# Designing a minibinder against centromere protein M

How can a small protein hold on to the edge of a β-strand? This site on centromere protein M, from Aspidochirotida, offers backbone groups that need hydrogen-bond partners, set among greasy side chains and positively charged arginines. A binder must suit all of these while keeping its own fold.

Target sequence: MNAKVLHPFSKVPQPQKATILVIGVEGTQKKQFAESLLRINVPYLLQIRTASYLPLPEDKENTRPNIDFVAFLLDMNNSRSLTSVHDSLKHLDASYFLGRVCFIVSQANHDTIHCTDLTDVTRLCDSVDSPMLSINFEVEEDCTIVARQVLQMLEIAAGMKPGVLPLLVQATGQSYQYVSGEDVDT

Starting binder, 65 residues: SKELEEKVEKAFEEMLEIAKKNDLSIIKQVTLYDENNPSSVRFIFRFSKDPDSKKGYSVPIEIKD

Predicted complex (target, then binder):
Amino acid sequence: MNAKVLHPFSKVPQPQKATILVIGVEGTQKKQFAESLLRINVPYLLQIRTASYLPLPEDKENTRPNIDFVAFLLDMNNSRSLTSVHDSLKHLDASYFLGRVCFIVSQANHDTIHCTDLTDVTRLCDSVDSPMLSINFEVEEDCTIVARQVLQMLEIAAGMKPGVLPLLVQATGQSYQYVSGEDVDT
Amino acid sequence: SKELEEKVEKAFEEMLEIAKKNDLSIIKQVTLYDENNPSSVRFIFRFSKDPDSKKGYSVPIEIKD
């Protein structure tokens, strides 16, 4: 925190940071989802981290930012993805299940035989009181819609309110990047 | 790594200086980092003369150890 560089001009709301962790094993299109997040304009510093599973590699130098929200990717045609998510959840503090997690499911709408039963995914999401979002990675607009929904959840988890935070947050920091954004008037 | 994080911080400071010198606002700051391949970070800055604009010019950057 850099409160010492704050001066009278810093009464303008300081841009905040929000960090999302996108978790998915190989084949779950986590990089494509991360790209969908990259394309969306937001009025704060958005930090996107990707990983295959939890636990994360050791943070030896203590440089990892606090993770505000976790999005798990599941592919209905890859049973390893559900197993990996079950294993990863054992490494998440319970406080994350208070609005800091979602599950993003691909391949849910096909008539083909799935390796994973959608009811098993629904049970998982219900067991941790966390939302499930369906995504079709073949449709770019759907990726954008889901990415915006995930960012709305991140913003709530990080303590931001759409339509309020950009102009009225009083902070001891140094930046005012919240003057405009995609969702300024909500 | 610590070295990568220092390079990233320096890059942010340089981008802020460029914006100040050219009377531009930064309207987008986003980073992408792979926890399983931590040798680089990619980020995008977007600048605009109008701080209320959602349109501007993007500078994609990749920083490596």

The structures and outcomes here express how a computer model sees the interface, and none comes from an experiment.

At the start, the binder's first strand pairs with target L46, I48 and T50, and the loop after it reaches target R49, S52 and R64. Each trial modifies the running best, initially this design, and is compared with it.

## Trial 1

Problem: What does Q29→M, in the binder's first strand, do?

Solution: Predicted affinity rises, and M29 joins the running best. Like glutamine, methionine lies against target L45 and pairs with the L46 backbone. A nonpolar side chain may suit that leucine, but the pose also shifts: binder K28 and E35 gain packing while F12 leaves target L45. The cause is therefore uncertain.

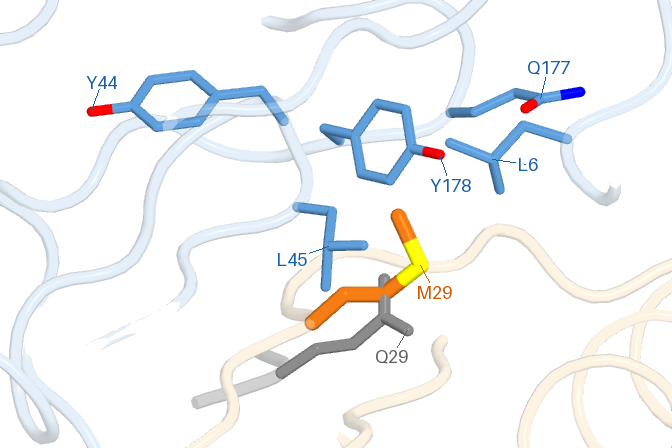
Q29→M near target Y44 and L45, with the old side chain gray, the new one orange and target residues blue. Here and below, any dashes link polar atoms that lie close in one sampled model; the discussion ignores those that don't recur across predictions.

## Trial 2

Problem: How does T31→L, farther along that strand, fare?

Solution: It is predicted to be deleterious and is dropped. Leucine keeps threonine's backbone bonds to target L46 and I48 and adds packing against L45 and Q47. These contacts do not explain the loss.

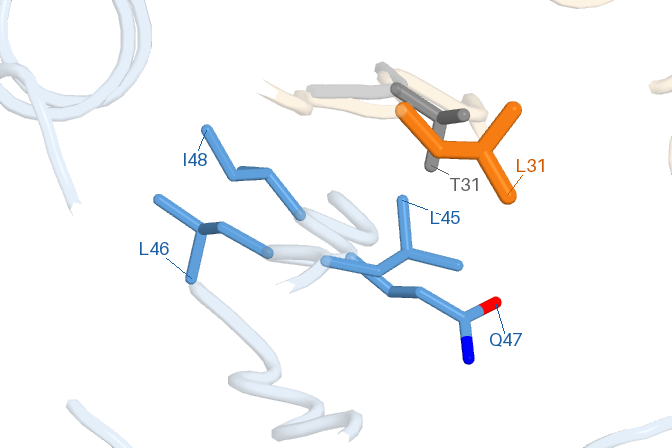
T31→L beside target L45, L46, Q47 and I48.

## Trial 3

Problem: What if T31→L comes with Y33→E in the same strand and N36→E in the following loop?

Solution: Predicted affinity falls, so the running best stands. Binder L31 touches target Q47, E33 adds a salt bridge to target R49, and E36 keeps asparagine's hydrogen bonds to target S52 while packing against A51 and S52. Binder K28 loses its packing on target N41, but no single culprit emerges.

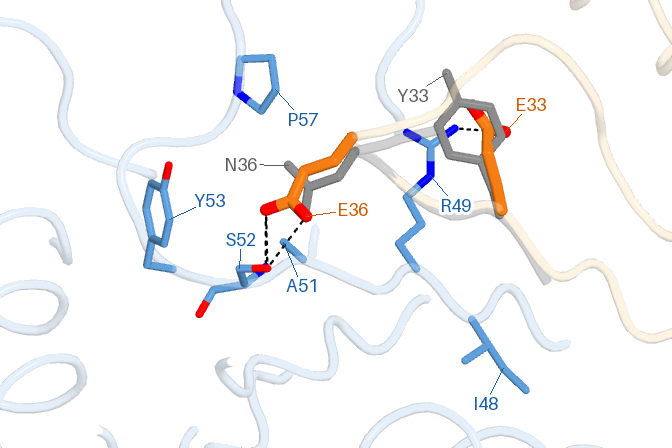
N36→E and Y33→E near target R49, A51 and S52.

## Trial 4

Problem: What follows from Y33→E with K2→L in the binder's first helix and P60→N in its third strand?

Solution: The result is a predicted gain, and all three are carried forward. Binder E33 preserves tyrosine's backbone pairing and its packing on target R49, and adds a salt bridge to that arginine. Binder L2 stays against target E61 but leaves T63, while position 60 has no lasting target contact before or after. Charge pairing is a plausible contributor, though it is not isolated.

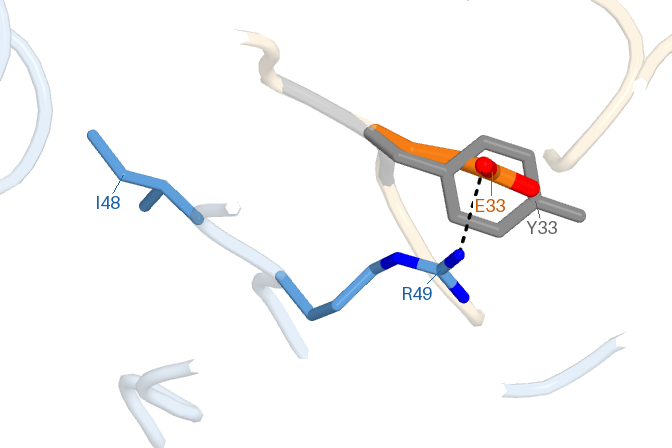
Y33→E beside target I48 and R49.

## Trial 5

Problem: How do T31→L and N36→E fare now, alongside R46→E in the binder's second strand?

Solution: The set is predicted to stabilize the complex and enters the running best. Binder L31 adds packing on target Q47. Binder E36 retains a hydrogen bond to the target S52 backbone, adds one to its side chain and rests against A51 and S52. Binder position 46 holds no steady target contact as either residue, and binder E5 loses its salt bridge to target R49.

T31→L and N36→E both appeared in a predicted loss, so their value may depend on the surrounding sequence, or R46→E may drive the gain.

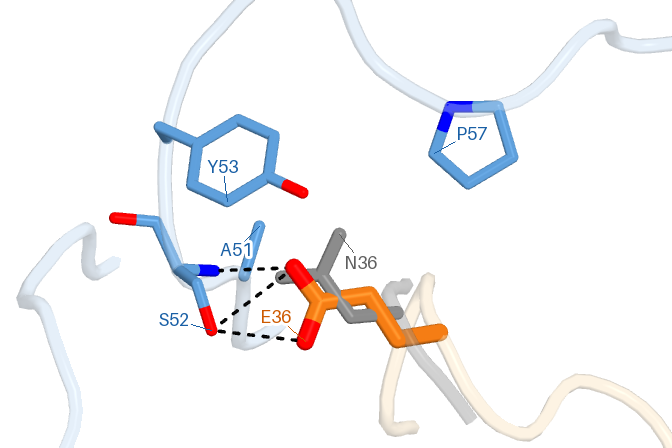
N36→E near target A51, S52, Y53 and P57.

## Trial 6

Problem: What happens with E35→Y in the binder's loop?

Solution: Predicted affinity falls, and E35 stays. Glutamate forms salt bridges with target R49 and R64. Tyrosine keeps the backbone pairing with target T50, hydrogen-bonds to R49 and reaches L21, but it is uncharged. Its added nonpolar contact apparently cannot replace the salt bridges.

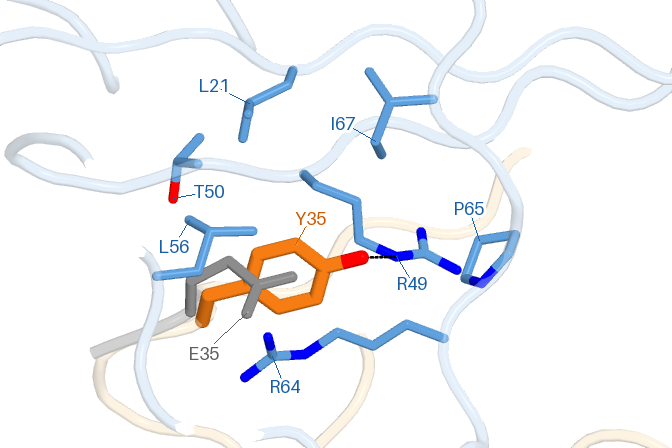
E35→Y among target L21, R49, L56 and R64.

## Trial 7

Problem: What is the effect of E5→Q and A11→V in the binder's first helix, plus S39→N in a loop?

Solution: They bring a predicted loss and are discarded. Binder E5 packs against target T63, which glutamine only grazes. Positions 11 and 39 have no persistent target contact in either design, so the interface offers little explanation.

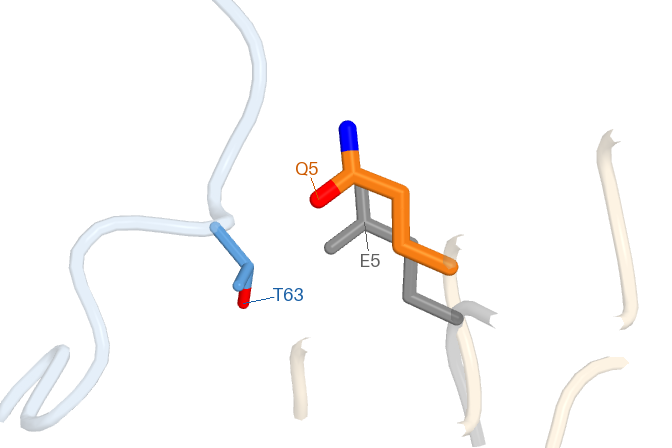
E5→Q next to target T63.

## Trial 8

Problem: How does E5→Q fare with the reversal M29→Q and the loop substitution K54→G?

Solution: The combination is predicted to be neutral and is not adopted. Binder Q5 again loosens contact with target T63. Binder Q29 loses methionine's packing on target Y44 but keeps L45 and the backbone pairing. Position 54 has no steady target contact either way. Opposing effects could be cancelling.

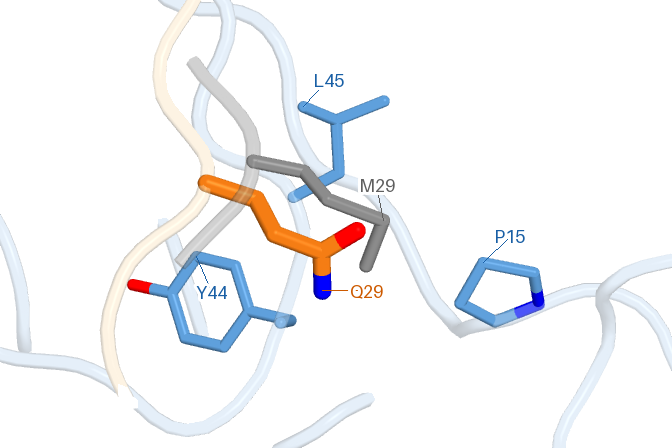
M29→Q near target P15, Y44 and L45.

## Trial 9

Problem: What does M29→Q do alone?

Solution: Predicted affinity is about the same, and M29 remains. Contact with target Y44 again disappears, while L45 packing and L46 pairing persist. Methionine's advantage in trial 1 thus seems to depend on the rest of the design.

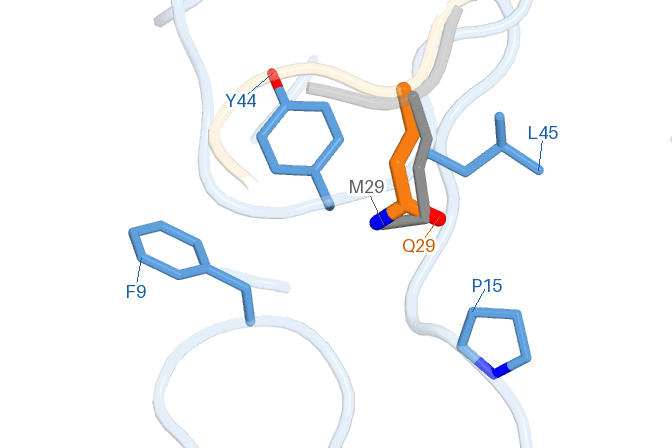
M29→Q with target F9, P15, Y44 and L45.

## Trial 10

Problem: What comes of K28→L and V30→W in the binder's first strand, with I44→R in its second?

Solution: Predicted affinity falls sharply, and the set is dropped. In the running best, binder K28 hydrogen-bonds to target N41 and the L38 backbone, while binder V30 and I44 rest on L38. The variant cannot be placed reliably. Leucine lacks lysine's hydrogen-bond donor, tryptophan may crowd the patch and arginine brings charge to it, so any could contribute.

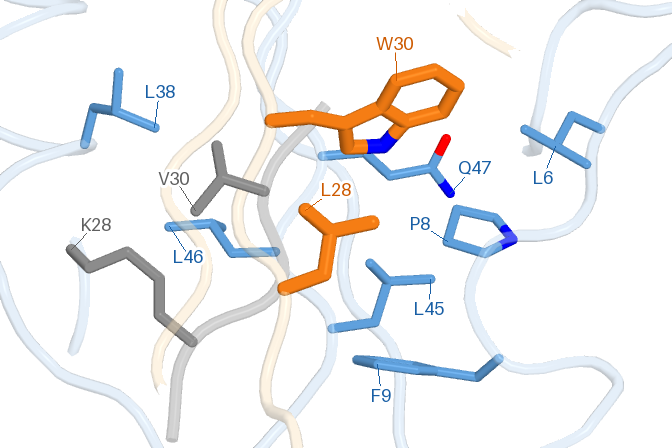
V30→W and K28→L with target L38, L45, L46 and Q47.

## Trial 11

Problem: How do the consecutive substitutions E33→V, D34→H and E35→M affect the design?

Solution: They are predicted to destabilize the complex greatly and are not kept. Binder V33 and M35 maintain backbone pairing and packing, and H34 gains a hydrogen bond to target T50. However, the salt bridges from these positions to target R49 and R64 vanish. As in trial 6, lost negative charge is a likely cause.

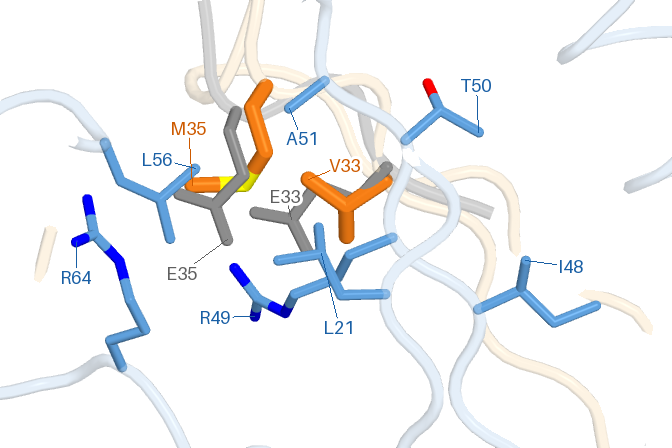
E35→M and E33→V around target R49, T50, L56 and R64.

## Trial 12

Problem: What results from S1→T at the binder's N-terminus, together with E35→R and I44→Q?

Solution: There is a large predicted loss, leaving the running best unchanged. No dependable pose emerges. Binder R35 would put positive charge where glutamate pairs with target R49 and R64, and Q44 would offer a polar group to target L38. Binder S1 only brushes the target, making it a weaker suspect.

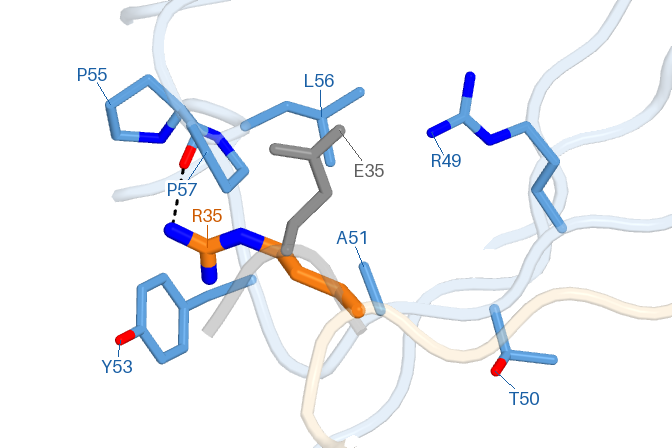
E35→R with target R49, T50, A51 and L56.

## Trial 13

Problem: How does I44→V fare in the binder's second strand?

Solution: It is predicted to be neutral, and I44 is retained. Valine still packs against target L38, and binder V30 gains contact with target I48 as the pose adjusts. A slightly smaller branched, nonpolar side chain appears sufficient.

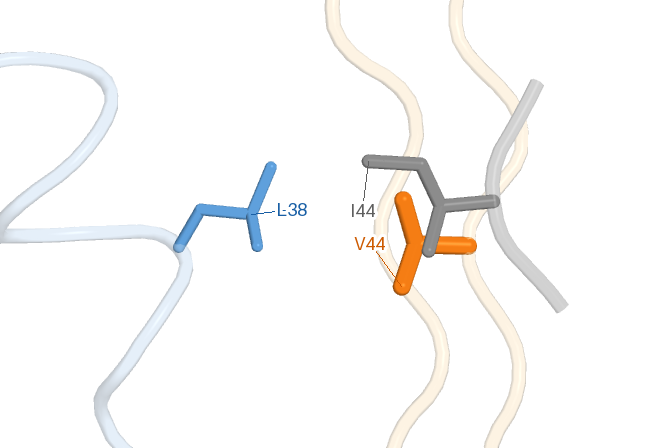
I44→V beside target L38.

## Trial 14

Problem: What does L2→Y do with I26→N and I27→L, both in the binder's first strand?

Solution: Predicted affinity drops steeply, and none is carried forward. Binder Y2 keeps leucine's contacts with target E61 and T63 and adds a hydrogen bond to the E61 backbone. Position 27 loses a glancing contact with target N41 and V42, and position 26 has no steady one to lose. These changes hardly explain the outcome, though N26 might disturb the binder's own packing.

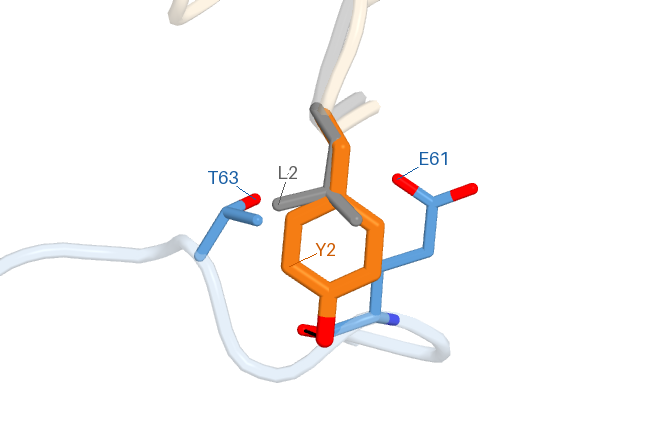
L2→Y near target E61 and T63, with the old binder superimposed on the new pose.

## Trial 15

Problem: What about L2→I and I27→Y, combined with E36→K in the binder's loop?

Solution: This set is predicted to be strongly deleterious and is set aside. Its placement is too uncertain to assign contacts. Lysine replaces a glutamate that hydrogen-bonds to target S52 and adds positive charge near the arginine-rich region. That may be unfavorable, but the changes at binder L2, beside target E61, and I27, beside target N41, could also matter.

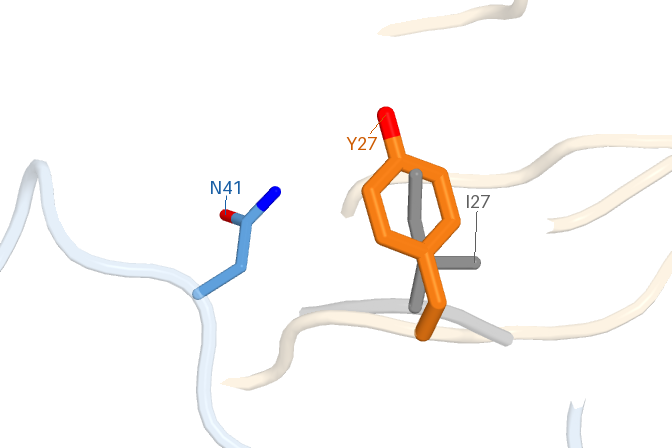
I27→Y near target N41, with the variant superimposed on the earlier design's pose.

## Trial 16

Problem: What is the outcome of L31→F and D34→Y in the binder's first strand, with I44→A?

Solution: A large predicted loss follows, so the running best stays. The variant finds no trustworthy binding position. Aromatic rings at binder L31, against target Q47, and D34, just reaching target T50, might hinder strand pairing. Alanine may also be too short to cover target L38. These effects cannot be separated.

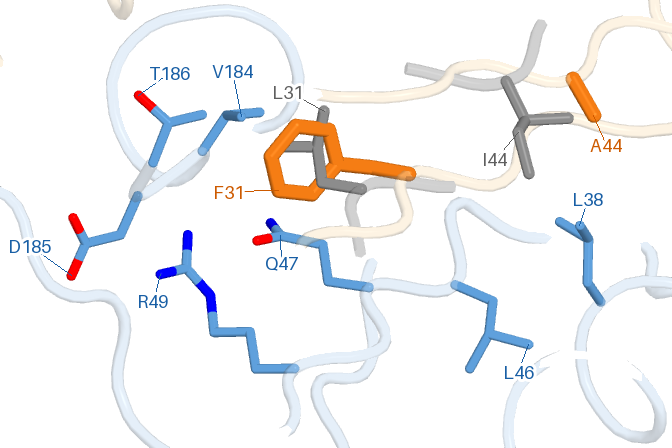
L31→F and I44→A with target L38, L46, Q47 and R49.

## Trial 17

Problem: What does the charge reversal E5→K do in the binder's first helix?

Solution: Predicted affinity barely moves, and E5 is kept. Lysine packs against target T63 as glutamate does. With the original salt bridge to target R49 already gone, charge here seems to matter little.

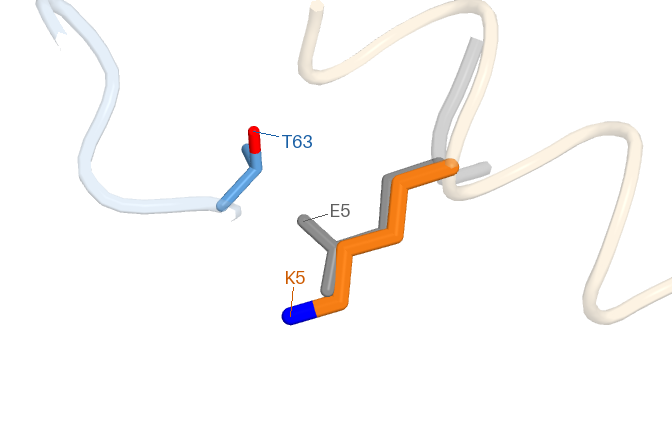
E5→K beside target T63.

## What this target wants from a binder

The best design overall comes from trial 5 and is predicted to bind far better than the start. It carries K2→L, Q29→M, T31→L, Y33→E, N36→E, R46→E and P60→N.

Final sequence: SLELEEKVEKAFEEMLEIAKKNDLSIIKMVLLEDEENPSSVRFIFEFSKDPDSKKGYSVNIEIKD

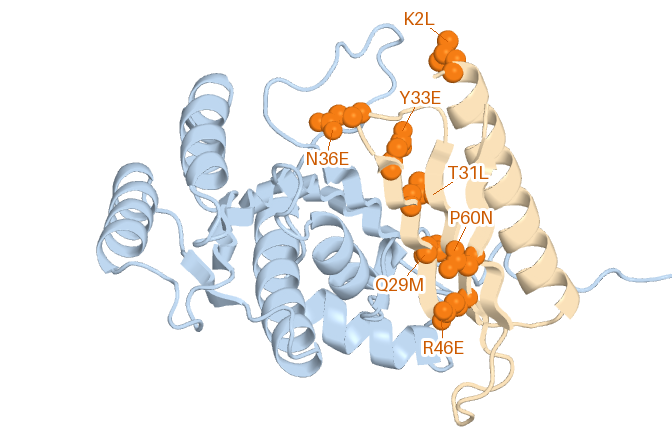
The final complex, with the target pale blue, the binder pale orange and side chains that differ from the start as orange spheres.

The predictions favor a binder strand whose positions 29, 31 and 33, followed by loop position 35, pair with the backbone of target L46, I48 and T50. The clearest side-chain preference is glutamate at binder 35, bridging target R49 and R64. Glutamates at binder 33, facing target R49, and 36, facing target S52, also fit, although neither is tested alone.

On the nonpolar side, the favored design covers target L38 and I48 with binder V30, L32 and isoleucine or valine at 44, while binder K28 donates hydrogen bonds nearby. Binder position 29 accepts methionine or glutamine in the final setting, position 5 accepts either charge, and leucine at 31 appears context-dependent.

The predictions argue against trading the negative charge at binder 35 for extra packing. More tentatively, since the evidence comes from combined substitutions, they disfavor positive charge at 35 or 36, bulky aromatics at 30 or 31, and polar or very small side chains at 44.